# Editing a nanobody against a Kribbella peptidase inhibitor family I36 protein

The target, the Kribbella I36 protein: MQLIRTLAVTAAVGSVVAGLGTIPAQAATGYARCPANRFCVFTGTNGSGVMAYFNDANDPNLGDTSGPRGMNNNIESIWNRRGDEWGLYNDANYKGGLTLILAGAKGNIEARYRNLATSVQDLRA

The starting nanobody, numbered sequentially: QVQLVESGGGLVQAGGSLRLSCAASGLTISNYIMGWFRQAPGKEREFVAAILRNGRTYYADSVKGRFTISRDNSKNTQYLQMNSLKPEDTAVYYCAASSNTGFYSEGTIDYWGQGTQVTVSS

Modelled complex:
């Protein structure tokens, strides 16, 4: 008597109930993984690699155990879905500005600044 | 229409100070992210400092602790106070303004000034 719980979606479903139905959220890739109202950082270009995100909590040291893992000296692209500017910094504790990320910015960090950031700061308006 | 006019450049000995000014017309600087870039001979134009709409400031690693960006909205003018100058600070300094989203970088700046030369001799 356990049949209906199996979610045998296979039988009835031709075209995917796109977006909302049967596809798990973790199927999202690239930039689409970045939630609304978050500042997202990626270890690869074009939103590839491992993603981490921030709302309004700064990270004074991406290399310590209290922040997102694997981001220290490893950020190559970003999507700032927040309404405020964010600073990326070469050193811990918001020292040594690398690149200033404006609200809505999406894309690859300039090559000379990739893989250098050790801290990030919300420069909120 | 929009004009950004830099002044205050010149020749100074290492350890000295200069204050650059950028007077704007055709835009209201408080509506823009104002900033300074510089370009040394044979190098790419690089970010120096920015002052955000809310007055918050952001500095490149190479100038932090030595340079201070500020603005006077009533005069529609921004400033770069440059202290403890080094020969590596020698460059043409450009005023920059952006209202767009994106990176605050050479390719995304809406308006540029003509530049003012700063030369730091040893």
């Amino acid at each position: 008597m356990q049949l209906i719980r199996t979610l045998a979606v296979t039988a009835a479903v031709g075209s995917v109930v796109a977006g909302l139905g049967t596809i798990p959220a973790q199927a999202a890739t690239g930039y689409a993984r970045c939630p609304a109202n978050r500042f997202c950082v990626f270890t690869g270009t074009n939103g590839s690699g491992v993603m981490a995100y921030f709302n309004d909590a700064n990270d004074p040291n991406l290399g310590d155990t209290s922040g997102p893992r694997g981001m220290n000296n490893n950020i190559e692209s970003i999507w700032n879905r927040r309404g405020d500017e964010w600073g990326l910094y070469n050193d811990a504790n918001y020292k040594g500005g690398l690149t200033l990320i404006l609200a809505g910015a999406k894309g690859n960090i300039e090559a000379r600044y990739r893989n250098l950031a050790t801290s990030v700061q919300d420069l909120r308006a | 229409q929009v004009q950004l006019v830099e002044s205050g450049g010149g020749l100074v000995q290492a350890g000295g100070s200069l204050r650059l000014s950028c007077a704007a017309s055709g835009l209201t600087i408080s509506n823009y992210i104002m900033g300074w870039f510089r370009q040394a001979p044979g190098k790419e134009r690089e970010f120096v400092a920015a002052i955000l709409r809310n007055g918050r400031t952001y500095y490149a690693d190479s100038v932090k602790g030595r340079f201070t960006i500020s603005r006077d909205n009533s005069k529609n003018t921004q400033y770069l106070q440059m202290n403890s100058l080094k020969p590596e600070d020698t460059a043409v300094y450009y005023c920059a303004a952006s209202s767009n989203t994106g990176f605050y970088s050479e390719g995304t700046i809406d308006y540029w000034g003509q530049g003012t030369q700063v030369t730091v001799s040893s």

All structures and binding effects described here were computed, not measured.

## 1. p.Tyr58Trp

Binder Tyr58, in CDR2, rested against target Tyr89, Leu100 and Leu123. The p.Tyr58Trp variant showed greatly reduced predicted binding and could not be placed reliably. The larger ring may not have fitted, and the starting design remained the template.

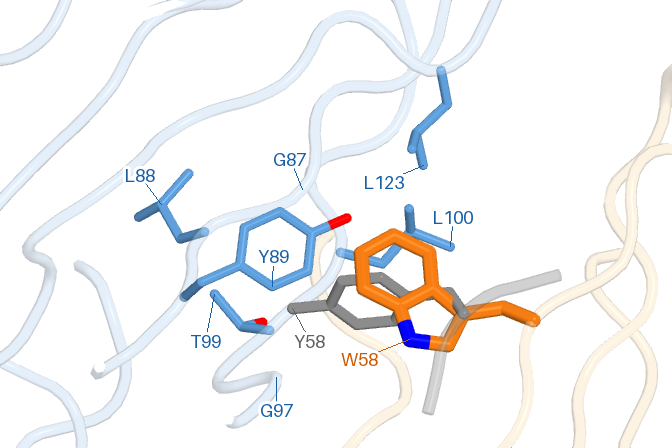
Close-up of p.Tyr58Trp near target Tyr89, Leu100 and Leu123, with the old side chain gray, the new orange and target residues blue. Dashes in these pictures mark polar contacts in a single prediction; the discussion ignores those that don't recur across predictions.

## 2. p.Asn54Tyr + p.Phe103Trp

Binder Asn54, in CDR2, had no stable contact, while Phe103, in CDR3, lay against target Ile78, Ile101, Gly107, Asn108 and Ile109. The model indicated impaired binding for the pair. Tyr54 found no steady partner. Trp103 kept the old contacts and added target Thr99, but binder Ile33 lost target Leu102. Neither edit could be blamed individually.

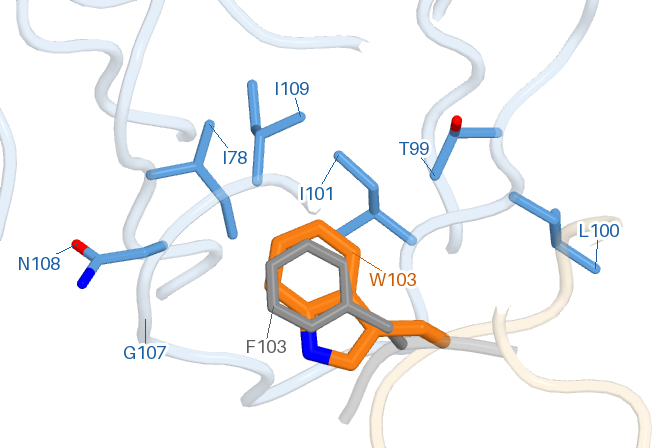
The p.Phe103Trp edit beside target Ile78, Thr99, Ile101 and Ile109.

## 3. p.Tyr58Ala + p.Gly102Ala

Alanine replaced both the binder's Tyr58, with its hydrophobic contacts, and CDR3 Gly102, whose backbone hydrogen-bonded to that of target Leu102. Predicted affinity fell sharply relative to the template, and no dependable binding arrangement emerged. Losing the ring plausibly cost nonpolar contact, although either edit could have been responsible.

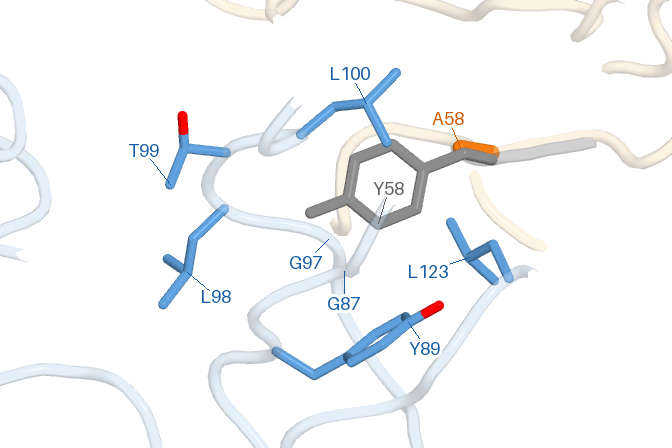
The p.Tyr58Ala edit, laid onto the earlier pose, near target Tyr89, Leu100 and Leu123.

## 4. p.Phe103Arg

Binder Phe103 covered the target's isoleucine-rich patch. What p.Phe103Arg did, in essence, was reduce predicted binding. Arginine retained target Ile101, hydrogen-bonded to the Asn108 backbone and formed a salt bridge with Glu110, but left Ile78, Gly107 and Ile109. The polar gains apparently did not repay the lost coverage.

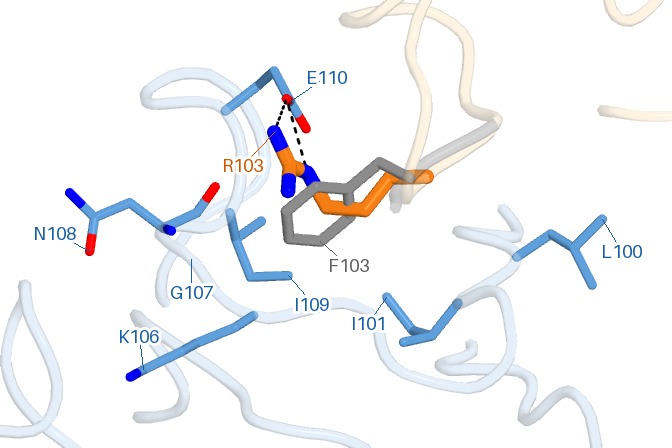
The p.Phe103Arg edit beside target Ile101, Asn108 and Glu110.

## 5. p.Phe103Glu

The same binder ring was lifted from the isoleucines in exchange for an acid. The p.Phe103Glu variant showed essentially unchanged predicted binding and was not carried forward. Glutamate touched target Ile101 and Ile109 and hydrogen-bonded to Thr99 and the Glu110 backbone. Binder Ser105 and Thr108 also gained contacts, with target Tyr113 and Glu110 respectively. Together these may have offset the missing ring and the like charge of Glu110.

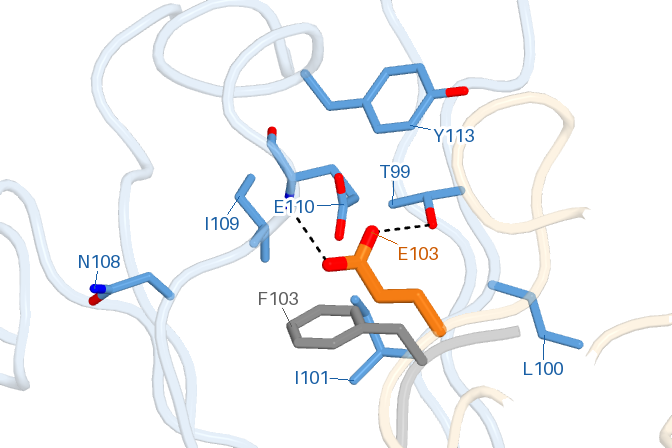
The p.Phe103Glu edit beside target Thr99, Ile101, Ile109 and Glu110.

## 6. p.Ser105Asn

Binder Ser105, in CDR3, only grazed target Glu110. The model indicated improved binding for p.Ser105Asn, which became the template. Asparagine hydrogen-bonded to target Thr99 and lay against both it and Tyr113. The longer amide probably reached partners that serine could not.

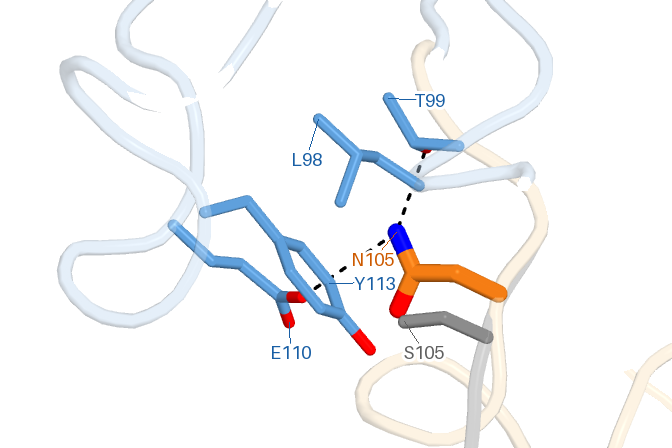
The p.Ser105Asn edit near target Thr99, Glu110 and Tyr113, with the old binder laid onto the new pose.

## 7. p.Gly107Asp

Binder Gly107, in CDR3, made only marginal contact with target Glu110, Arg112 and Tyr113. Predicted affinity increased following p.Gly107Asp, and the edit joined the template. Aspartate settled against target Glu110 and Tyr113 and formed a salt bridge with helical Arg112. Charge complementarity was the likely benefit.

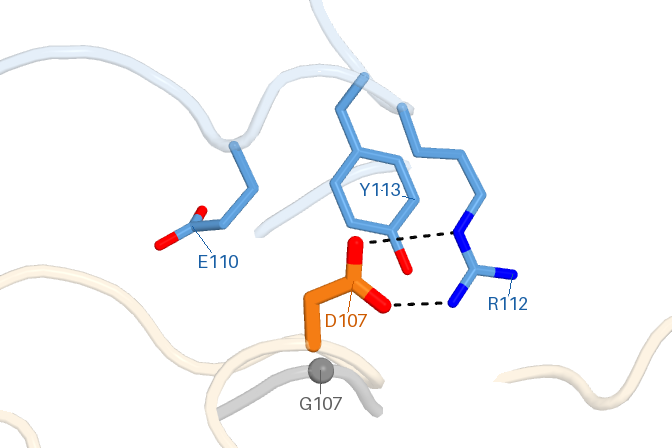
The p.Gly107Asp edit beside target Glu110, Arg112 and Tyr113.

## 8. p.Tyr58Trp

In the updated template, binder Tyr58 hydrogen-bonded to target Glu85 and touched Leu100 and Leu123. The effect of p.Tyr58Trp was to cut predicted binding severely. The complex was again too uncertain to interpret, so the CDR3 edits had not sufficed to accommodate tryptophan.

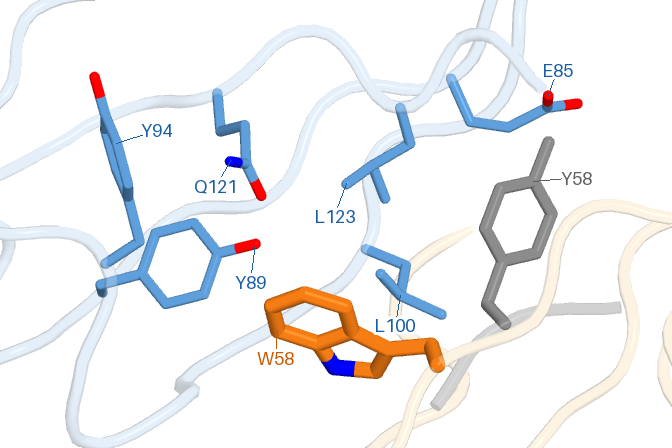
The p.Tyr58Trp edit near target Glu85, Tyr89, Leu100 and Leu123.

## 9. p.Gly102Arg

Binder Gly102 held target Leu102 through its backbone alone. The p.Gly102Arg variant showed much weaker predicted binding. Arginine preserved that bond, touched target Ala105 and hydrogen-bonded to the Lys106 backbone. These contacts did not explain the loss, though positive charge near the lysine may have contributed.

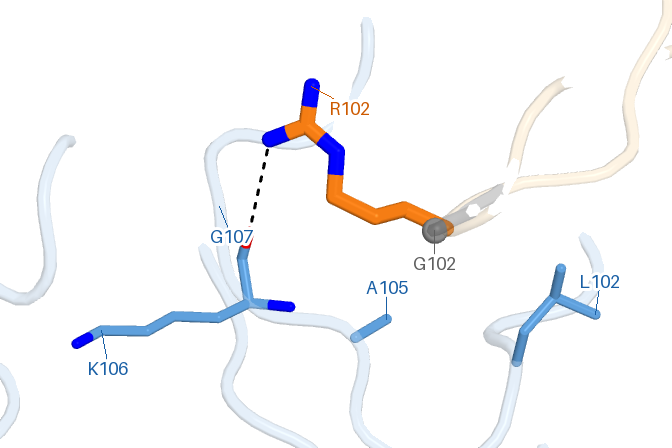
The p.Gly102Arg edit beside target Leu102, Ala105 and Lys106.

## 10. p.Asn105Ile

Binder Asn105 now hydrogen-bonded to target Thr99 and Glu110 and touched Tyr113. The model indicated heavily impaired binding for p.Asn105Ile. The nanobody shifted, bringing isoleucine against target Ile78, Gly107 and Ile109. Binder Glu44 replaced Glu106 in a salt bridge with target Arg112, while binder Tyr58 and Asp107 lost packing contacts. Asparagine's hydrogen bonds had probably kept the loop in register.

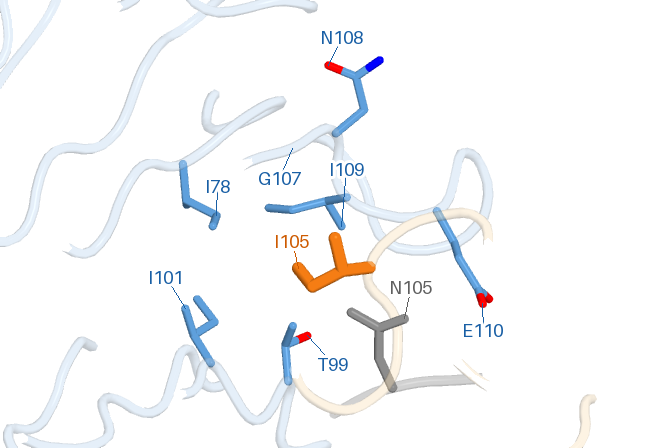
The p.Asn105Ile edit near target Ile78, Gly107 and Ile109, with the old binder laid onto the new pose.

## 11. p.Tyr58Trp + p.Tyr104Phe

Binder Tyr58 contacted target Glu85, Leu100 and Leu123, while CDR3 Tyr104 leaned on Leu100 and paired with its backbone. Predicted affinity rose following the double edit, and both entered the template.

Trp58 hydrogen-bonded to target Tyr89 and spread across Tyr89, Gly97, Thr99, Leu100 and Leu123. Phe104 kept the backbone pairing and added a backbone hydrogen bond to target Thr99. Binder Asn54 and Arg56 engaged target Glu85, and binder Leu52 reached target Leu100. Only the hydroxyl at binder position 104 distinguished this variant from variant 8, suggesting that its removal let tryptophan fit. The p.Tyr104Phe edit was not tested alone.

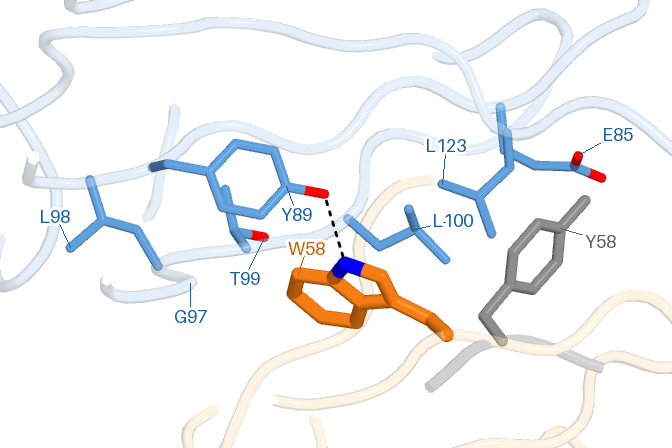
The p.Tyr58Trp edit beside target Tyr89, Gly97, Thr99, Leu100 and Leu123.

## 12. p.Thr57Ser + p.Asn100Thr

Binder Thr57, in CDR2, and Asn100, in CDR3, merely brushed target Leu123 and Leu102 respectively. The pair left predicted binding about as it was and was not retained. Both replacements stayed peripheral, which probably explained the tolerance, although binder Phe103 gained contact with target Ala105.

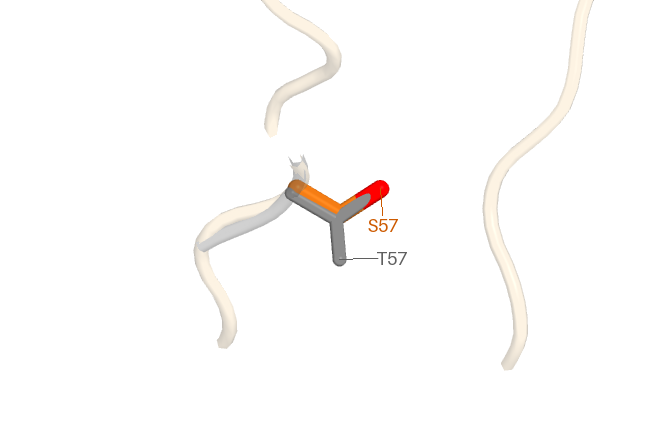
The p.Thr57Ser edit, with no target residue close enough to be drawn.

## 13. p.Gly102Asn + p.Phe103Leu

Binder Gly102 paired with the target Leu102 backbone, and Phe103 spanned the isoleucine patch as far as Glu110. This variant showed greatly reduced predicted binding. Asn102 kept the backbone bond and touched target Ala105, but Leu103 retained only Ile101 and Ile109. The binder's CDR2 also lost contacts with target Glu85 and Gly97. Poorer coverage may have mattered, but the edits were not separated.

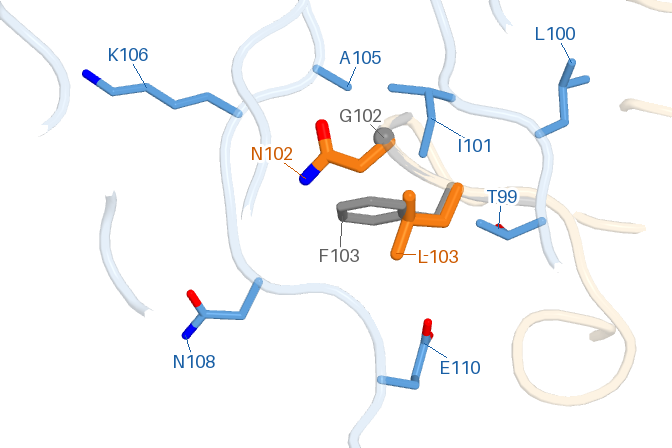
The p.Gly102Asn + p.Phe103Leu edits near target Ile101, Ala105 and Lys106.

## 14. p.Gly102Gln

Binder Gly102, backbone-bonded to target Leu102, was next edited alone. The model indicated roughly unaltered binding for p.Gly102Gln, and the template stood. Glutamine kept that bond and reached target Ala105 and the Lys106 backbone, just as arginine had. Glycine was therefore not indispensable. Neutrality might explain the contrast with arginine, although the templates differed too.

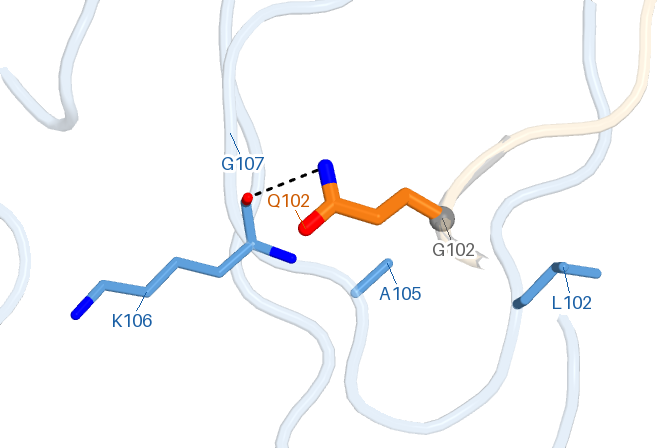
The p.Gly102Gln edit beside target Leu102, Ala105 and Lys106.

## 15. p.Leu52Ser

Binder Leu52, in CDR2, sat against target Glu85, Leu100 and Leu102. Predicted affinity decreased following p.Leu52Ser. Serine only skimmed target Glu85, binder Asn54 lost its hydrogen bond to that residue, and binder Arg56 no longer lay against it or target Leu123. Leucine probably both covered the target's leucines and steadied its own loop.

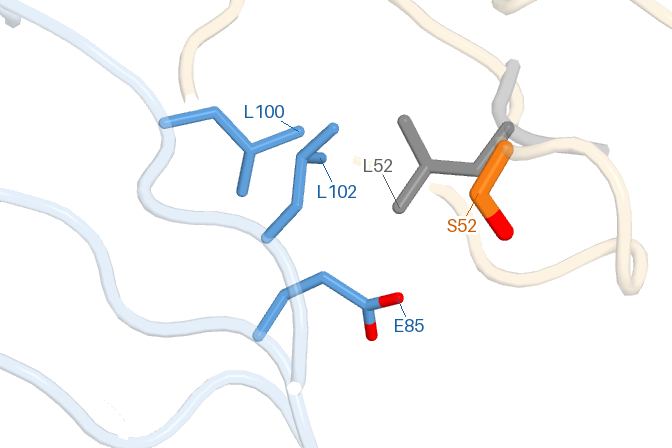
The p.Leu52Ser edit near target Glu85, Leu100 and Leu102.

## 16. p.Trp58Tyr + p.Asp107Gly

Binder Trp58 covered the surface around target Tyr89, and binder Asp107 formed a salt bridge with target Arg112. Reverting both reduced predicted binding. Tyrosine regained its hydrogen bond to target Glu85 but gave up Tyr89, Gly97 and Thr99, while neighboring CDR2 contacts loosened. Glycine lost the salt bridge. That loss probably contributed, given variant 7, but its share was not isolated.

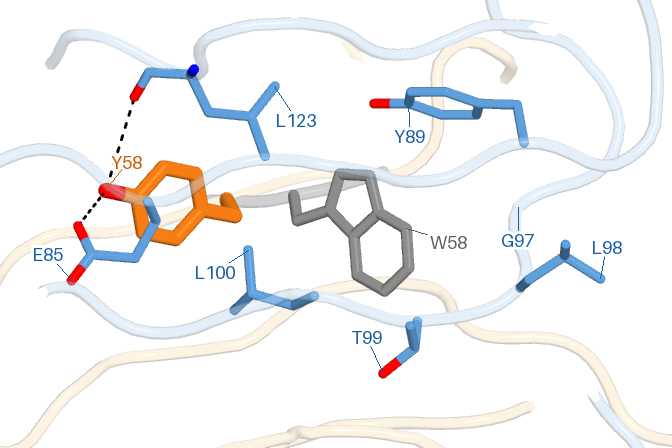
The p.Trp58Tyr edit near target Glu85, Tyr89, Leu100 and Leu123.

## What the predictions favored

The best design was variant 11, carrying p.Tyr58Trp + p.Tyr104Phe + p.Ser105Asn + p.Gly107Asp. It had far better predicted binding than the start and a confidently modelled interface.

Its sequence: QVQLVESGGGLVQAGGSLRLSCAASGLTISNYIMGWFRQAPGKEREFVAAILRNGRTWYADSVKGRFTISRDNSKNTQYLQMNSLKPEDTAVYYCAASSNTGFFNEDTIDYWGQGTQVTVSS

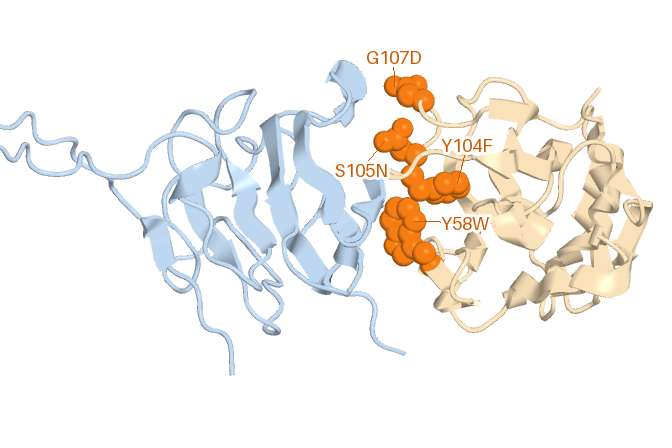
The final complex, with the target pale blue, the binder pale orange and side chains differing from the start as orange spheres.

In CDR3, the predictions favored backbone pairing of binder positions 102 and 104 with target Leu102 and Leu100. Glycine or glutamine served at 102. Phenylalanine at 103 suited the target's isoleucine patch, although glutamate matched it in the starting design. Binder position 105 favored asparagine, hydrogen-bonding to target Thr99 and Glu110, and position 107 favored aspartate, joining binder Glu106 opposite target Arg112.

In CDR2, the predictions favored leucine at 52 against the target's leucines, with binder Asn54 and Arg56 engaging target Glu85. Position 58 favored an aromatic ring over target Leu100 and Leu123, with tryptophan succeeding only alongside binder Phe104.

The binder choices to avoid, on these predictions, were Trp58 combined with Tyr104, serine at 52, arginine at 102 or 103, and isoleucine at 105.